A minibinder against a ChrR-like cupin domain

The starting design was a small helical protein that lay against its target, a ChrR-like cupin domain-containing protein from Campylobacterales, using its first helix, its last helix and a long loop. All structures and outcomes here were computed rather than measured, so the effects on binding may be mistaken.

Target: MNSDYEKRALINTDKLIWEKSKYENVFKKILAIKDNQETALIKLDNSSVLNKNSLINSVEIFVLEGIYVNEYGEFEKGTYLKLSKEDEAQVSSKNTCVIFRKTNHFSNNEQVIINTQKTNWLEGQGNLEVMPLSDQTALVKWPENERFLAHKHWGGEEIFVLSGTFMDEYGAYVKNTWLRSPHLSEHFPFVKEETIIFVKTGHI

Starting binder: PPSPYADLPPTAEGIAELFDAIMEDVNAGATVEDVREDKAVLRSLLRRAPTTDIKEALFQVGLNPGASPSFVEELIDRLASR

The predicted pose of the binder on its target:
């Protein structure tokens, strides 16, 4: 599924159906599968348990809704987690939680836990604001009516729209849209309202 | 042979100029060995530049401003090996 990094991929995840997983009360919206890597939305309903999987060596998580609970604590909406295999733990939820999750996209032992609701924005290029999360990931805030920063995607670009509407010459991408652009692709992005995106670069 | 970029200043502009030059060569087919000396200069600039200049340069060239120097080198090597 979306395994060809030379092709643009685009999914409005609100138009997908939640699929049952092998774990009770755990549902998935799979966005991409390539080799041992998966990108998906995961819904953890009440009393769900997601057991540690020996095939998962690393995870990156962004909490979209609810509270994500693991052995390290409870993490509210807007929390980014980068966990190595040794850090991944059994997940339990008393309330519905939705996460954006990427598995097996890194191999170092770095652990990152950042509550983006309590983290300052930095100045970016032009009027953009940026919140770095890891070597490859950041949040980017586009102020109202900000427009086109032409650039090449060295190692590709993967975007999840957290709020607002992200736009380019090919279309408009509302909240909960997932977009992946190939290495060296270009576009002319713009927004009409304040828009926040989750961005990962350099892995395509 | 020494890099033609050896005199670039450790500023946002110097880092962005060298990164773009390396990546244009890689895009044109340069190998890891072909860019080795230019990568060594880039490593030196990233070590010497103020943190704010590094973040500005990385953002300007379309990378995460939080990216480490080692990640930048790894990216160059990966793309030059494609």
């Amino acid at each position: 599924m979306n395994s060809d990094y030379e092709k643009r991929a685009l999914i409005n995840t609100d138009k997908l159906i939640w699929e049952k997983s092998k774990y009770e009360n755990v549902f998935k919206k799979i966005l991409a599968i390539k080799d041992n890597q998966e990108t998906a939305l995961i819904k953890l309903d009440n009393s769900s348990v997601l057991n540690k999987n020996s095939l998962i060596n690393s995870v990156e998580i962004f909490v979209l809704e609810g509270i994500y609970v693991n052995e390290y604590g409870e993490f509210e909406k807007g929390t980014y987690l980068k966990l190595s295999k040794e850090d991944e733990a059994q997940v339990s939820s008393k309330n519905t939680c939705v996460i954006f999750r990427k598995t097996n996209h890194f191999s170092n032992n770095e652990q990152v836990i950042i509550n983006t609701q309590k983290t300052n924005w930095l100045e970016g290029q032009g009027n953009l604001e940026v919140m770095p999360l890891s070597d490859q990931t950041a949040l980017v805030k586009w102020p109202e009516n900000e427009r086109f920063l032409a650039h090449k995607h060295w190692g590709g670009e993967e975007i999840f729209v957290l709020s607002g509407t992200f736009m380019d010459e090919y279309g408009a991408y509302v909240k909960n849209t997932w977009l992946r652009s190939p290495h060296l692709s270009e576009h002319f992005p713009f927004v009409k309202e304040e828009t926040i995106i989750f961005v990962k670069t350099g892995h395509i | 042979p020494p890099s033609p970029y050896a005199d670039l200043p450790p500023t946002a502009e110097g880092i962005a100029e060298l990164f773009d030059a390396i990546m244009e060569d890689v895009n044109a087919g340069a190998t890891v060995e072909d860019v080795r000396e230019d990568k060594a200069v880039l490593r030196s600039l990233l070590r010497r530049a103020p943190t704010t200049d590094i973040k500005e340069a990385l953002f300007q060239v379309g990378l995460n401003p939080g990216a480490s120097p080692s990640f930048v080198e790894e990216l160059i090597d990966r793309l030059a090996s494609r």

The binder's Phe19, Met23 and Leu79 gathered around target Trp154. In the binder's loop, Phe59 rested on the target around Gln125 and Leu128, while Asn64 hydrogen-bonded to the target backbone from Ser134 to Thr137. Each round edited the parent, the best binder up to that point.

Round 1. The edits were K55Q, E56R, V61S and F71Y. Lys55 had grazed target Leu122, Glu56 had no lasting contact, Val61 had brushed target Lys152 and Trp154, and Phe71 had lain against target Asp135 and Gln136. The combination was predicted to be advantageous and became the parent. Tyr71 kept the ring's packing and added a hydrogen bond to target Gln136, a plausible source of the gain, though four residues changed at once.

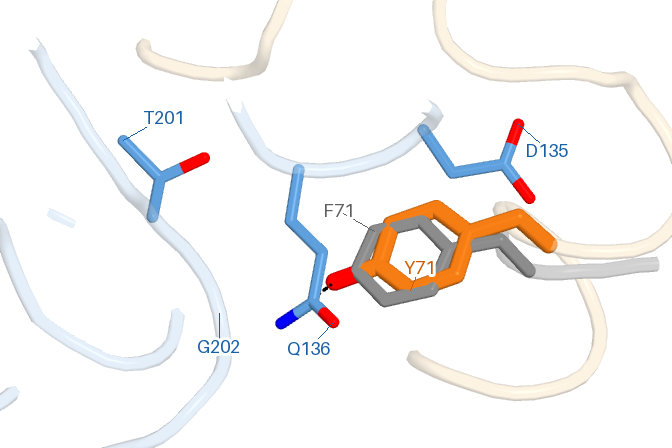
F71Y beside target Asp135 and Gln136, with the old side chain gray, the new one orange and target residues blue. Throughout, dashed lines are the polar contacts of just the one model drawn; the discussion ignores those that don't recur across predictions.

Round 2. D20E, F59W, L63F and N64Q came next. Asp20 had been clear of the target, Phe59 had covered target Gly124, Gln125, Leu128 and Val130, Leu63 had skimmed target Trp154, and Asn64 had bonded to the backbone around target Asp135. The variant ranked lower. Trp59 traded target Gly124 for Val140, and Gln64 bonded instead to the backbone of target Gln136 and Val199. The longer amide may have fitted that loop less well.

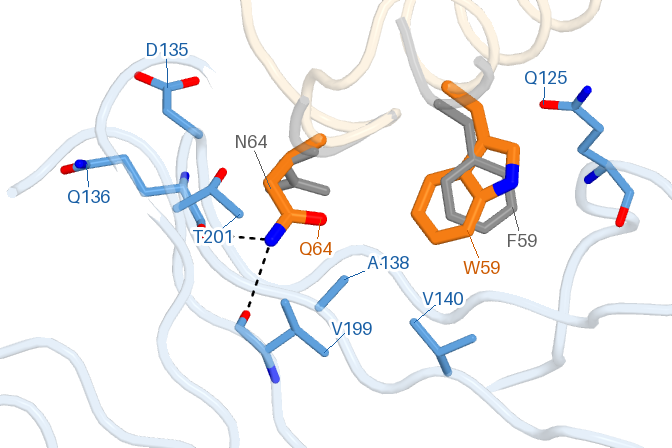
N64Q and F59W among target Gln125, Gln136, Val140 and Val199.

Round 3. This round combined P1M, N27E, R56E and Y71F. Pro1 and Arg56 had made no persistent contact, Asn27 had touched target Trp154, and Tyr71 had bonded to target Gln136. The result was a poorer predicted binder. Glu27 gained a hydrogen bond to target His183, but Phe71 could not keep the bond to Gln136. That loss may have contributed, although no edit was isolated.

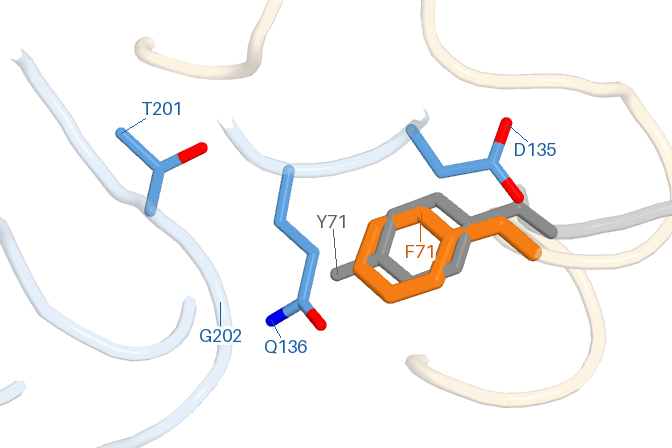
Y71F near target Asp135, Gln136 and Gly202.

Round 4. M23L, E24D, F59M and L63A altered two residues by target Trp154 (Met23 and, marginally, Leu63), along with Glu24, salt-bridged to target Lys152, and the Phe59 ring. The set was computed to be unfavorable. Asp24 kept the bridge, but Met59 reached only target Leu128 and Val130, and binder Phe19 left Trp154. Thinner packing was a possible cause.

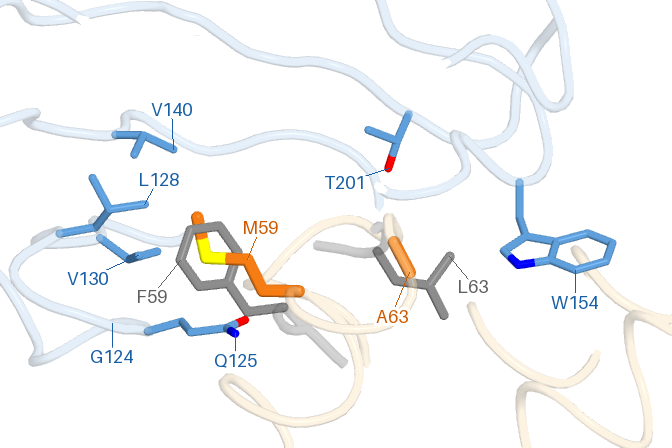
F59M and L63A with target Leu128, Val130, Trp154 and Thr201.

Round 5. The edits were S61W, N64L, L75K and L79A. Ser61 and Leu75 had sat at the fringe of target Trp154, Leu79 had leaned on it and on target His183, and Asn64 had bonded to the target backbone. These changes were predicted to destabilize the complex severely, and no reliable pose emerged. Lost hydrogen bonding, lost nonpolar surface or crowding by the new tryptophan could each have been responsible.

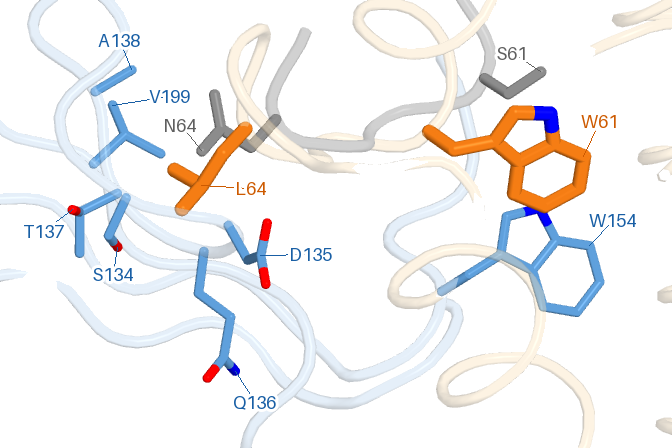
N64L and S61W laid onto the earlier pose, near target Asp135, Thr137 and Trp154.

Round 6. M23T alone replaced a binder methionine that lay against target Trp154. It ranked lower. Thr23 still touched the indole, so the contacts did not explain the drop, though a short, polar side chain might cover the ring less well.

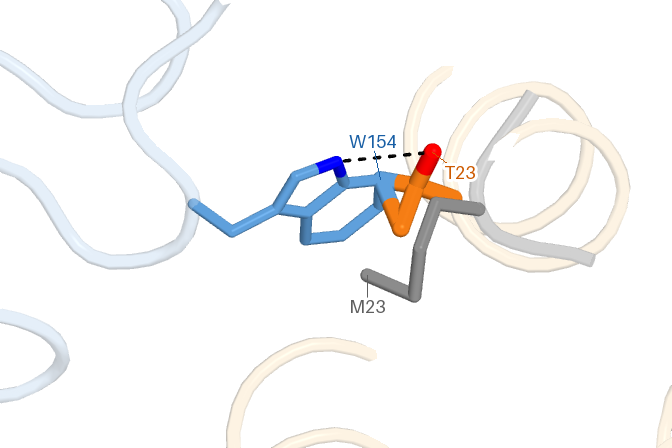
M23T beside target Trp154.

Round 7. M23I, F59Y, Q60L and Y71N were made together. Met23 had met target Trp154, Phe59 the patch around target Leu128, and Tyr71 target Asp135 and Gln136, while Gln60 had only brushed target Gln125 and His151. This was a far poorer predicted binder, which could not be placed with confidence. Disturbing several separate contact patches at once may have been too much.

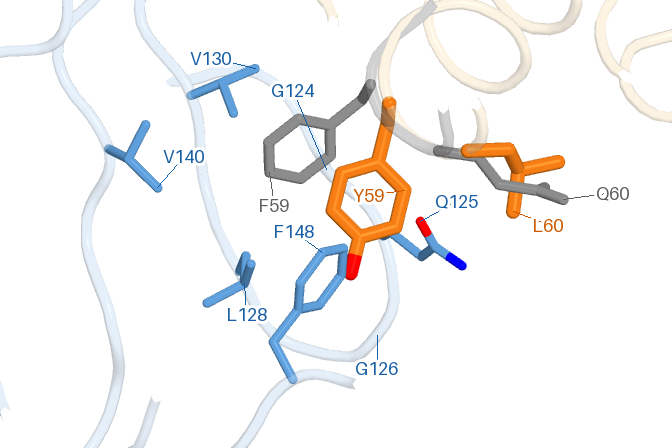
F59Y and Q60L laid onto the earlier pose, near target Gln125, Leu128 and Val130.

Round 8. The edits were L58P, Q60R, L75F and L79M. Leu58 had no regular partner, Gln60 had lightly touched target Gln125 and His151, Leu75 had just reached target Trp154 and Gly202, and Leu79 had met target Trp154 and His183. The variant ranked higher and became the parent. Pro58 now rested on target Gln125, Arg60 on His151, Met79 on Gly155 and His183, and Phe75 on Trp154, Gly155 and Gly202. Binder Arg56 also formed a salt bridge with target Glu123. Glycines leave backbone exposed, which probably suited a flat ring, but the credit belonged to the set.

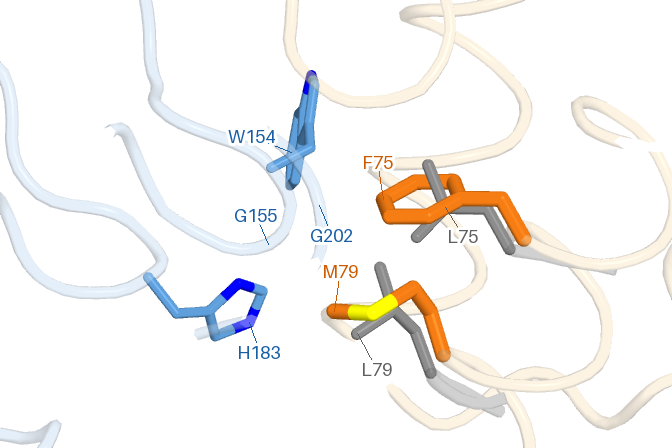
L79M and L75F against target Trp154, Gly155, His183 and Gly202.

Round 9. N64H changed only binder Asn64, which in this parent lay along target Asp135 and Gln136 and bonded to target Thr201. The edit was predicted to be damaging. His64 touched more of the target and bonded to the backbone of Asp135 and Thr137, but no longer to Thr201. Wider contact did not help, perhaps because the site suited a compact amide.

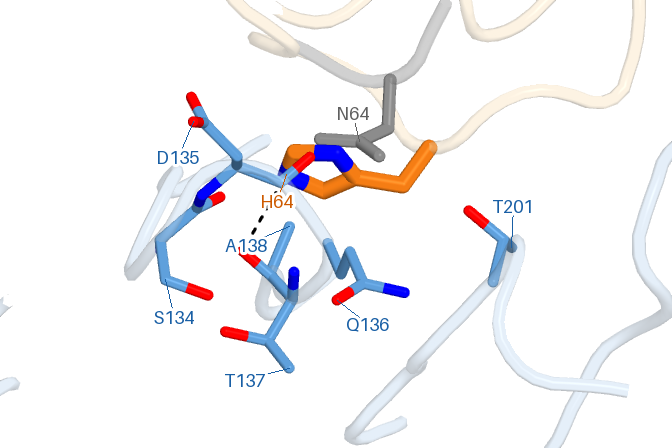
N64H among target Asp135, Gln136, Thr137 and Thr201.

Round 10. F75L restored the original leucine in place of the ring lying on target Trp154, Gly155 and Gly202. It was computed to be unfavorable. Leu75 held no lasting contact, and the binder's Arg56 salt bridge and Tyr71 hydrogen bond also disappeared. The ring apparently spanned a gap that leucine could not.

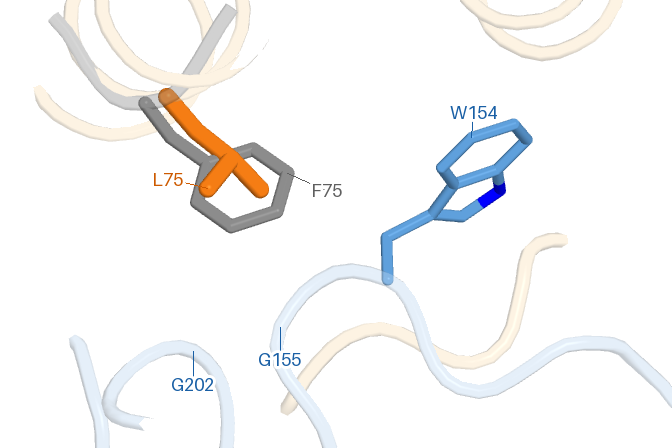
F75L opposite target Trp154, Gly155 and Gly202.

Round 11. S61W, G66K, A67V and Y71F followed. Ser61 had by now bonded to the backbone of target Trp154 and Gly156, Gly66 and Ala67 had skirted target Ser134 and Asp135, and Tyr71 had bonded to target Gln136. The variant ranked far lower, with no dependable pose. Three small loop residues had grown, so crowding was plausible, and two hydroxyls had gone as well.

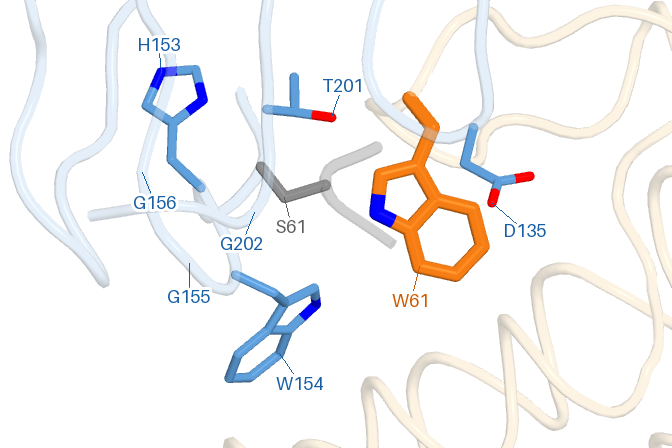
S61W laid onto the earlier pose, near target Trp154, Gly155 and Gly156.

Round 12. F19Y, S61N, F75W and R82P changed three binder residues that contacted target Trp154, plus Arg82, which had bonded to the backbone of target Ile204. Together they were predicted to be severely damaging, and the binder's placement was uncertain. Three larger side chains may have overfilled the space around the indole.

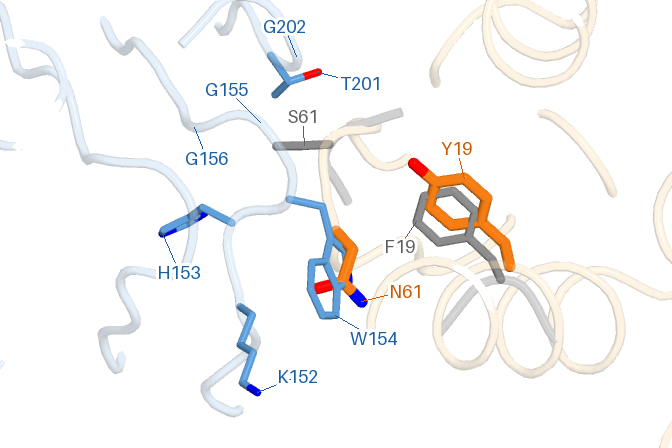
S61N and F19Y laid onto the earlier pose, near target His153, Trp154 and Gly156.

Round 13. Y71F, now on its own, removed the binder hydroxyl that had bonded to target Gln136. The product was a poorer predicted binder. Phe71 still lay against target Asp135 and Gln136, which pointed to the hydrogen bond as tyrosine's advantage.

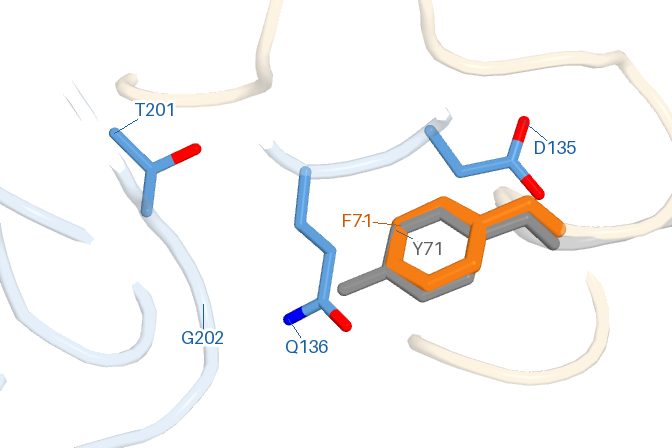
Y71F beside target Asp135 and Gln136.

Round 14. F75I put a branched aliphatic side chain where the ring had covered target Trp154, Gly155 and Gly202. It was predicted to destabilize the complex. Ile75 reached only Gly202, and binder Tyr71 lost its hydrogen bond. As with leucine, hydrophobicity seemed insufficient without the ring's reach.

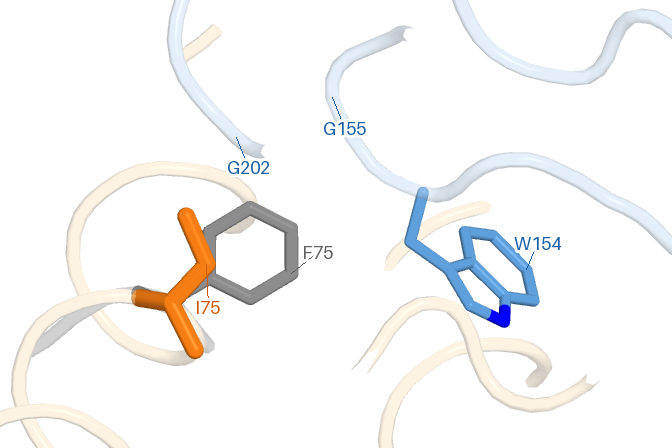
F75I facing target Trp154, Gly155 and Gly202.

Round 15. N27E alone replaced binder Asn27, which had rested on target Trp154 and Leu184. The edit was computed to be favorable and was kept. Glu27 stayed against Trp154 and took over the salt bridge to target Lys152 from binder Glu24, perhaps with better geometry. The same edit had been in the lower-ranking set of round 3, but on a different parent and with three other changes.

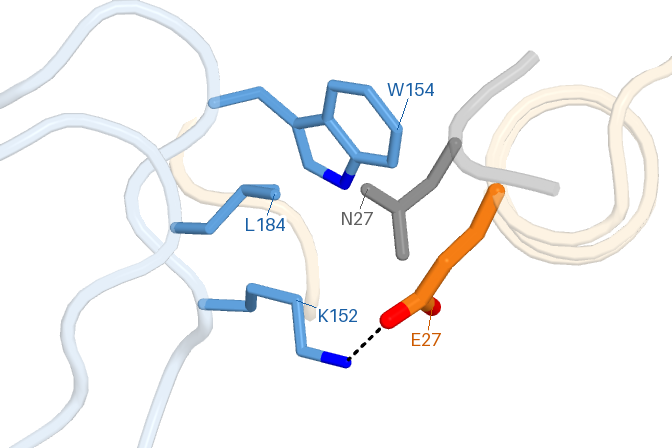
N27E with target Lys152, Trp154 and Leu184.

The best design came from round 15 and carried K55Q, E56R, V61S and F71Y from round 1, L58P, Q60R, L75F and L79M from round 8, and N27E. It ranked far higher than the start, with a confidently predicted interface.

Final binder: PPSPYADLPPTAEGIAELFDAIMEDVEAGATVEDVREDKAVLRSLLRRAPTTDIQRAPFRSGLNPGASPSYVEEFIDRMASR

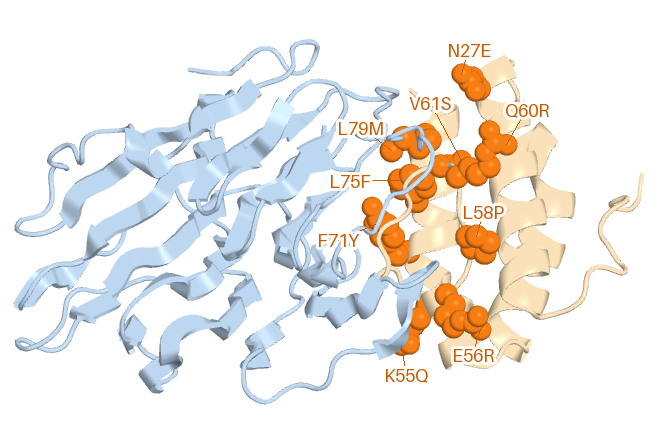
The final complex, with the target pale blue, the binder pale orange and side chains that differ from the start as orange spheres.

Overall, the predictions favored surrounding target Trp154 with nonpolar binder side chains: methionine at 23, phenylalanine at 75 and, less certainly, methionine at 79. At the target's Asp135–Thr137 stretch they favored hydrogen bonding from a compact asparagine at binder position 64 and a tyrosine at 71. Glutamate at 27 suited target Lys152, and arginine at 56 paired with target Glu123, though it was never tested alone. The binder's loop also bonded through its backbone to target His151, Lys152 and Asp135.

The single edits argued against threonine at 23, histidine at 64, phenylalanine at 71, and leucine or isoleucine at 75. Replacing binder Phe59 or enlarging Ser61 also looked best avoided, although that evidence came only from combined edits.